# Exploring a nanobody against a nuclease A inhibitor-like protein

The target is a nuclease A inhibitor-like protein from Oscillatoriales: MTQSITEELANLTQDLLWMSEADYPWEVVSYDCSNVTPENLLEQSNLPSDTLIKTVTIERFFAPALREQSWHNEEERATRNRFQQLFNFLNEQLNDLIVYRFGEVEIDVYVLGTVEDKTVGLKTTLVET

The starting nanobody, numbered sequentially rather than by an antibody scheme: QVQLQESGGGLVQAGGSLRLSCAASGRSSSFPIMGWYRQAPGKERELVATIRSRGSTNYADSVRGRFTIARDNAKNTVYLQMNSLNPEDTAVYYCNAKKRVGAFFEVEDYWGQGTQVTVSS

Every structure and binding effect described here is computed, not measured.

## T50→I/R52→E/F104→M/F105→V

What does T50→I/R52→E/F104→M/F105→V do to the nanobody's predicted affinity? It lowers it. Neither this candidate nor the starting design docks convincingly, so contacts cannot explain the difference. The start remains the incumbent, our best design so far.

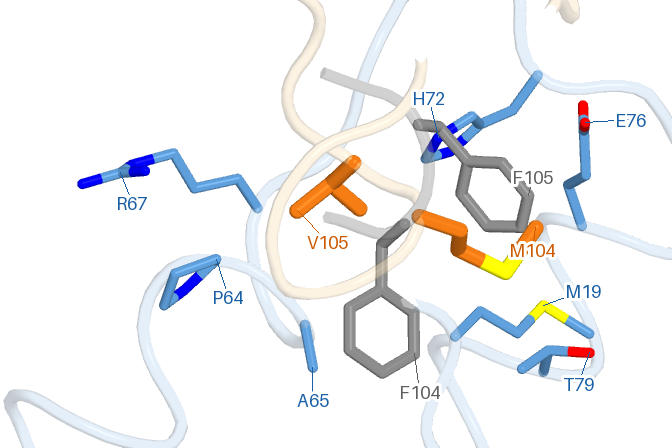
F104→M/F105→V near target M19, P64 and H72, with old side chains gray, new ones orange and target residues blue. In every panel, a dashed line is a polar contact in that particular model; only those that persist from model to model count as bonds in the text.

## F105→W

Would F105→W bind less well than the incumbent? No, it is predicted to bind better, and it takes over. A credible pose appears, with the CDR3 tryptophan resting against target A65, W71, H72, E76, T79 and R80. Its larger ring system probably fills this site better than phenylalanine can.

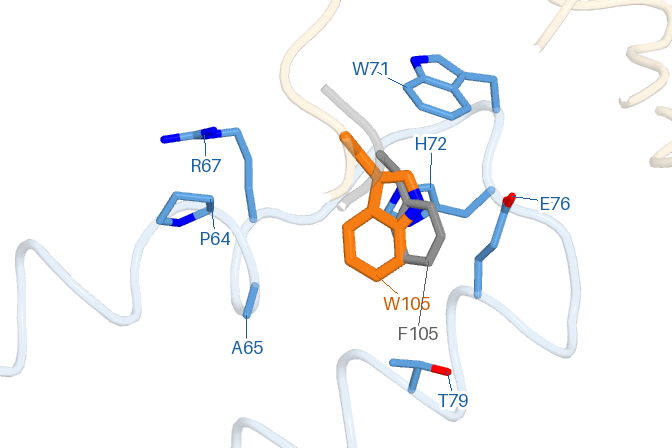
F105→W beside target A65, W71, H72, E76 and T79.

## S28→A/I33→A/W105→F/V107→T

Is predicted binding enhanced by S28→A/I33→A/W105→F/V107→T? No, it is greatly diminished, and the pose becomes uncertain. Binder S28 had no lasting contact, but I33, W105 and V107 all leaned on target W71. Making them smaller or more polar plausibly strips nonpolar cover from that ring.

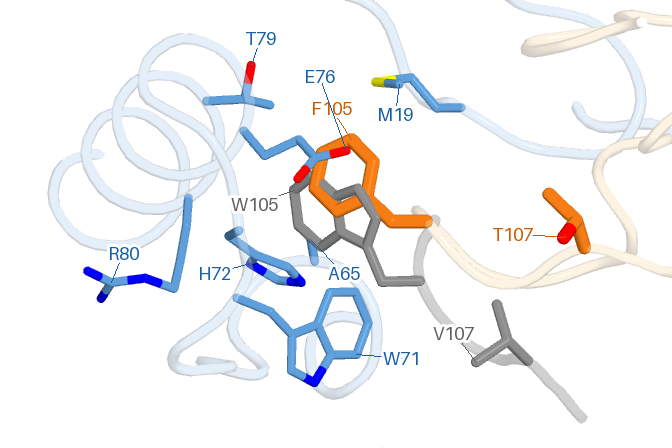
W105→F/V107→T near target W71, H72 and R80.

## P32→L/K99→R/V101→T/E106→D

Might P32→L/K99→R/V101→T/E106→D be expected to bind more poorly? No, it should bind better, and it becomes the incumbent.

Binder positions 32, 99 and 101 previously had no persistent contact. Now L32 in CDR1 meets target M19 and W71, while in CDR3, R99 grazes target E21 and T101 forms a backbone-to-backbone hydrogen bond with it. D106 keeps the glutamate's packing against target P64 and its salt bridge to R67, and W105 also reaches M19. Any of these replacements could contribute to the gain.

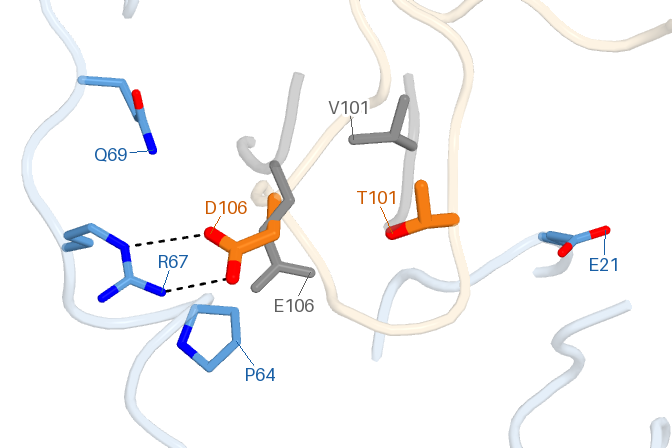
E106→D/V101→T with target E21, P64 and R67.

## L32→F/I33→L/W105→F/D106→G

Up, down or flat: where does L32→F/I33→L/W105→F/D106→G send predicted binding? Sharply down, leaving no reliable pose. Binder positions 32, 33 and 105 all bordered target W71, and glycine cannot replace D106's charge pairing with target R67. The smaller ring at 105 and the missing acid are both reasonable suspects.

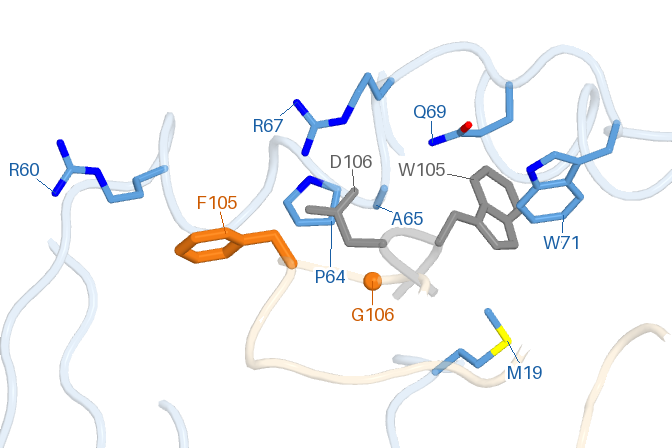
W105→F/D106→G overlaid on the earlier pose, near target P64, R67 and W71.

## G102→N/A103→M

What verdict describes the predicted effect of G102→N/A103→M? Decline, and a steep one, with no convincing pose. In CDR3, G102 brushed target W18, S20, E21 and the L126–E128 strand, while A103 sat against P64. Larger side chains may not fit here, or the loop may need glycine's flexibility.

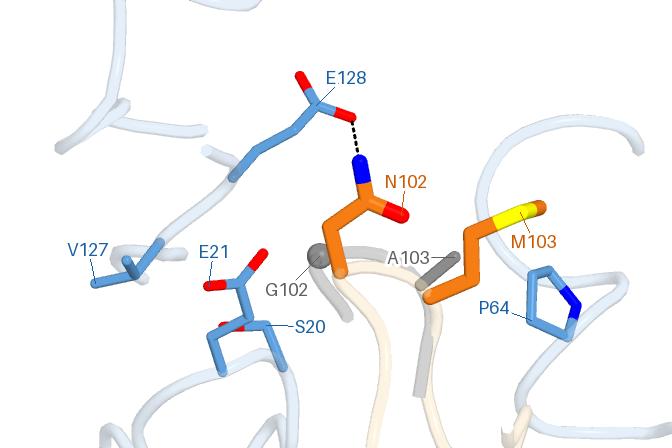
G102→N/A103→M near target S20, E21, P64 and V127.

## I33→L/R54→G

What does I33→L/R54→G do to predicted affinity? It raises it, giving a new incumbent. Binder L33 lies against target W71 just as isoleucine did, and V107 regains contact with that ring. Position 54 in CDR2 has no stable contact before or after. Leucine may fit the ring better, but its effect cannot be separated from the glycine's.

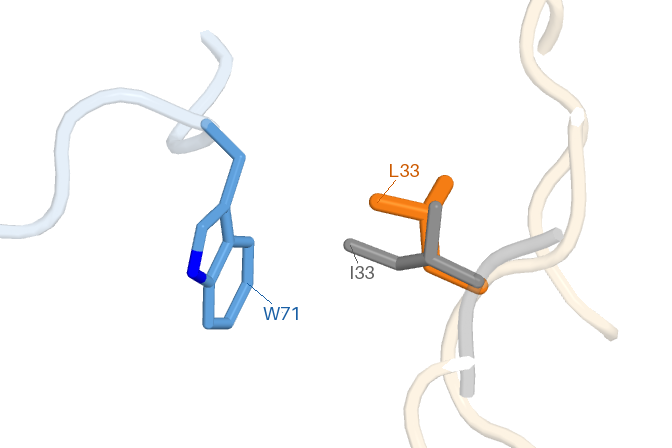
I33→L beside target W71.

## N58→D

Would N58→D bind less well than the incumbent? Yes, much less well, the model predicts. Neither side chain at this CDR2 position holds a target contact, although binder L32 loses touch with target M19. Extra negative charge may be unwelcome near an acidic target, but the contacts do not account for so large a drop.

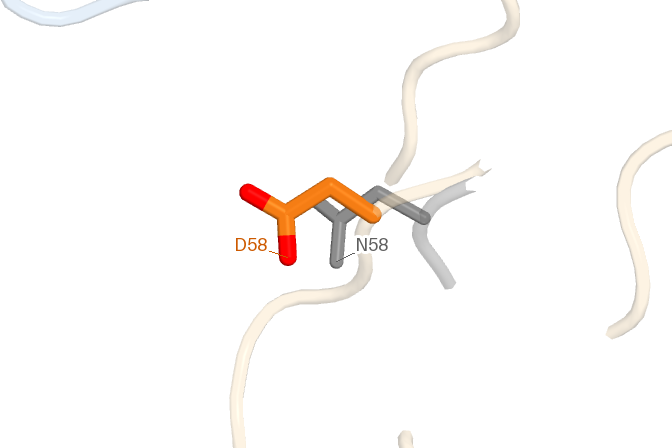
N58→D, with no target residue close enough to draw.

## F31→L

Is predicted binding enhanced by F31→L? No, it is essentially unaltered, and the incumbent stays. Neither residue at this CDR1 position engages the target consistently, which fits the indifferent result.

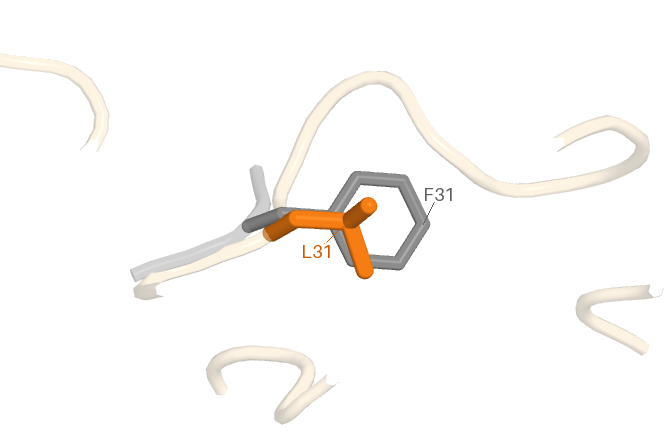
F31→L, with no target residue in range.

## S30→G/R52→P/K98→F/R100→K

Might S30→G/R52→P/K98→F/R100→K be expected to bind more poorly? Yes, far poorer binding is expected, and the pose is no longer trustworthy.

Binder S30 only skimmed target E21, and K98 lay against W71. R52 in CDR2 hydrogen-bonded to the backbone of target W71, touched N73 and formed a salt bridge with E76. R100 in CDR3 lay along target M19–E21, bonding to the S20 backbone and pairing with D23. Proline offers none of R52's polar chemistry, and lysine keeps R100's charge without its broad hydrogen-bonding group, so either loss could matter.

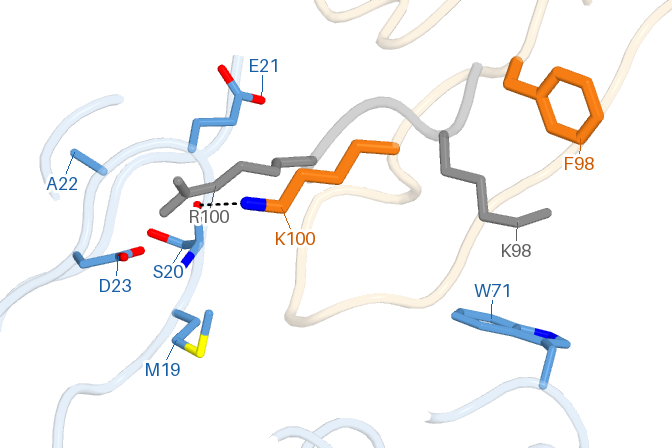
R100→K/K98→F near target S20, D23 and W71.

## S28→I

Does S28→I move predicted binding up, down or leave it flat? Down, a long way. This CDR1 position makes no sustained contact in either form. Elsewhere, binder L32 and R100 both lose target M19, and R100's salt bridge to D23 breaks. An indirect shift in the loops is possible, though the cause is unclear.

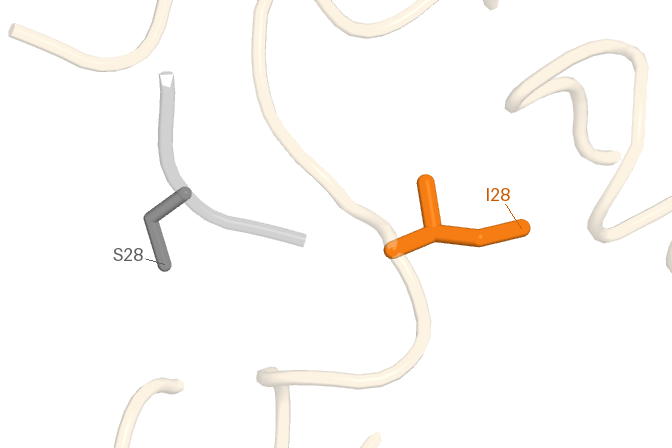
S28→I, with the old binder overlaid on the new pose and no target residue nearby.

## R52→V/D106→N

What is the predicted consequence of R52→V/D106→N? Decline, severe enough that no dependable pose remains. These replacements remove the charges behind the salt bridges from binder R52 to target E76 and from binder D106 to target R67. That suggests at least one pairing matters, although valine also forfeits the hydrogen bond to target W71.

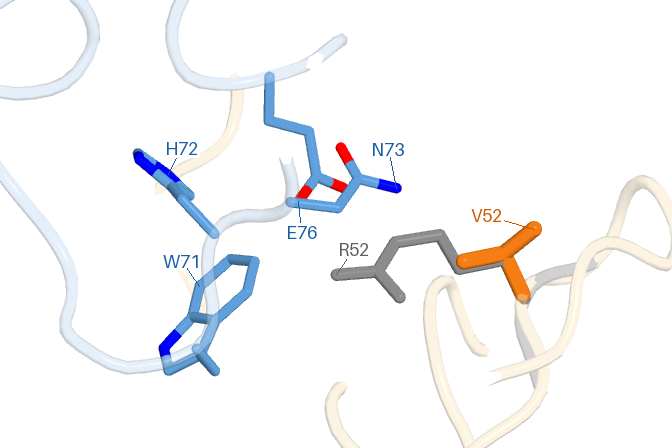
R52→V overlaid on the earlier pose, near target W71, N73 and E76.

## R52→M/R100→S/T101→I/F104→L

What does R52→M/R100→S/T101→I/F104→L do to predicted affinity? It lowers it drastically, and docking becomes uncertain. Binder F104 had nestled among target W18, M19, P64, A65, T79 and F83, with a backbone hydrogen bond to M19. Leucine may underfill that largely nonpolar pocket. However, both arginines' salt bridges go too, and T101 had bonded to the backbone of target E21, so blame cannot be assigned.

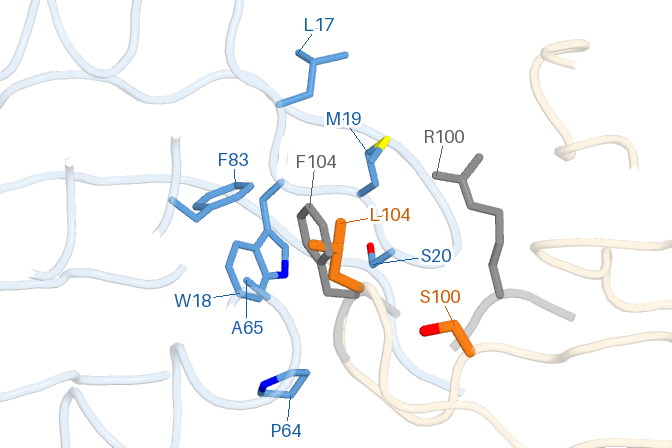
F104→L/R100→S near target W18, M19, S20 and F83.

## T101→V/W105→F

Would T101→V/W105→F bind less well than the incumbent? Yes, far less well by prediction. Binder V101 lacks threonine's backbone bond to target E21. F105 still touches target M19, W71, H72 and E76, but no longer reaches A65, T79 or R80, as might be expected of a smaller ring.

Binder L47 picks up target W71, while L32 loses M19 and R52 loses N73 and its bond to W71. The whole interface seems to settle differently.

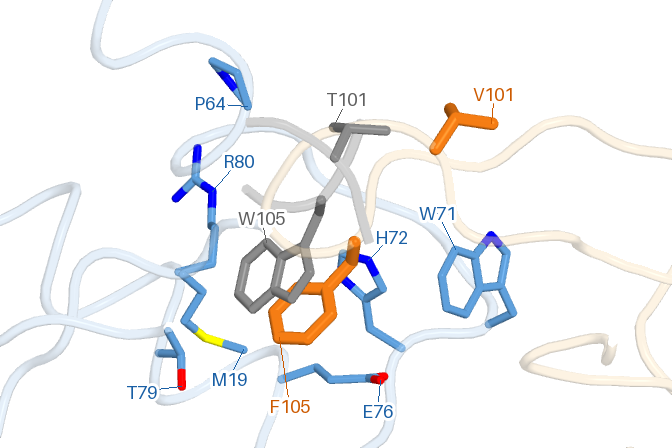
W105→F/T101→V with target W71, H72, T79 and R80.

## S28→I/F31→L

Is predicted binding enhanced by S28→I/F31→L? Yes, and this candidate becomes the incumbent. Neither CDR1 position grips the target before or after, but nearby binder R27 gains a salt bridge to target E21, while V107 leaves W71.

Separately, S28→I was very harmful and F31→L neutral. Together they may reshape CDR1 so that R27 can reach the acid, a reminder that single effects need not add up.

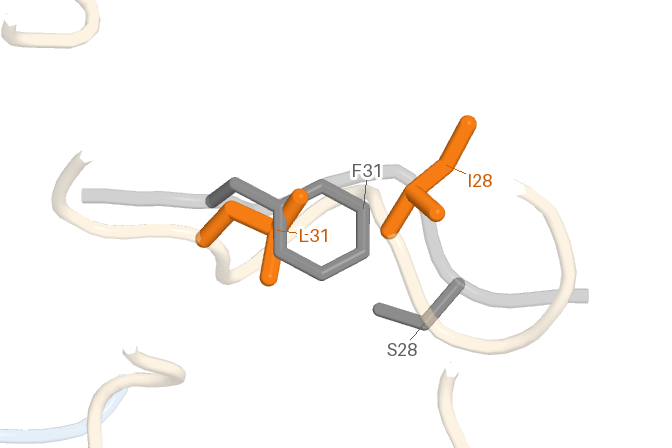
S28→I/F31→L, with the old binder overlaid on the new pose and no target residue nearby.

## R100→S/W105→I

Might R100→S/W105→I be expected to bind more poorly? Yes, much more poorly. Binder S100 keeps none of arginine's contacts, including the salt bridge to target D23. I105 sits against target W18, M19, P64 and A65, giving up tryptophan's reach to W71, H72, E76, T79 and R80.

Binder V107 returns to target W71, but L32 loses M19, R52 loses N73 and R99 loses a salt bridge to E21. The shorter side chains seem unable to hold the interface together.

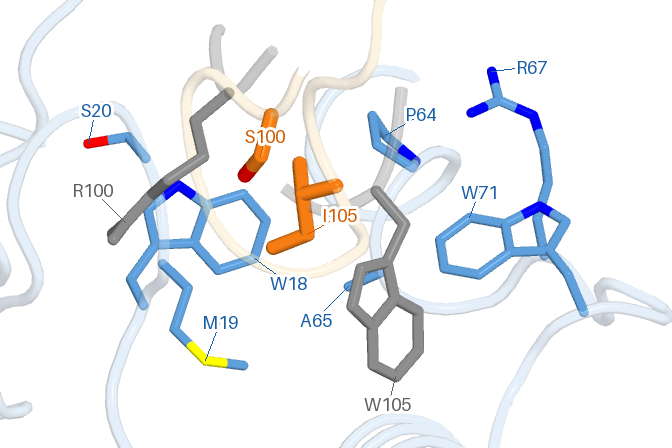
W105→I/R100→S near target M19, S20, P64 and W71.

## R99→A/R100→Y/T101→F/G102→N

Up, down or flat: what is predicted for R99→A/R100→Y/T101→F/G102→N? Steeply down, with no credible pose. This CDR3 stretch had paired R99 with target E21 and R100 with D23, while T101 bonded to the E21 backbone and G102 passed lightly over the L126–E128 strand. Removing positive charge while adding bulk probably suits this close, acidic surface poorly.

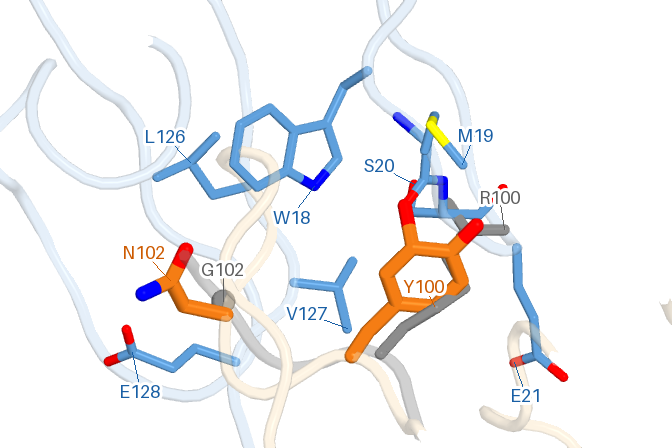
R100→Y/G102→N near target S20, E21 and V127.

## What this target wants

The best design is the incumbent established by S28→I/F31→L: QVQLQESGGGLVQAGGSLRLSCAASGRISSLLLMGWYRQAPGKERELVATIRSGGSTNYADSVRGRFTIARDNAKNTVYLQMNSLNPEDTAVYYCNAKRRTGAFWDVEDYWGQGTQVTVSS

It also carries P32→L, I33→L, R54→G, K99→R, V101→T, F105→W and E106→D. It has a confidently modelled interface and is predicted to bind far better than the start.

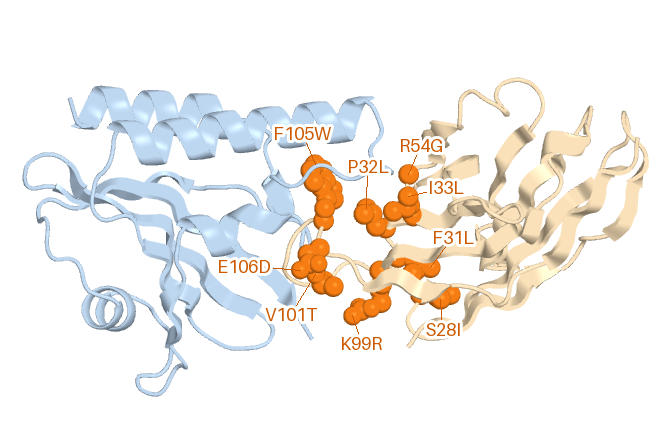
The final complex, with the target pale blue, the binder pale orange and side chains that differ from the start as orange spheres.

The predictions favor an aromatic center in CDR3. Binder W105, the clearest individual gain, spans target M19, W71 and the E76–R80 helix, while F104 occupies the pocket by W18 and F83. Leucines at binder 32 and 33, along with K98, cover target W71.

Around that center, they favor complementary charges: binder R27 and R99 for target E21, R100 for D23, R52 for E76, and D106 for R67. Binder T101 and F104 add backbone hydrogen bonds, and positions 102 and 103 appear best kept small.

The predictions discourage shrinking binder W105, replacing R52 or R100, neutralizing D106 and crowding 102–103, though these lessons come from combined replacements. They also disfavor aspartate at 58, and isoleucine at 28 without leucine at 31, so even positions that make no contact deserve care.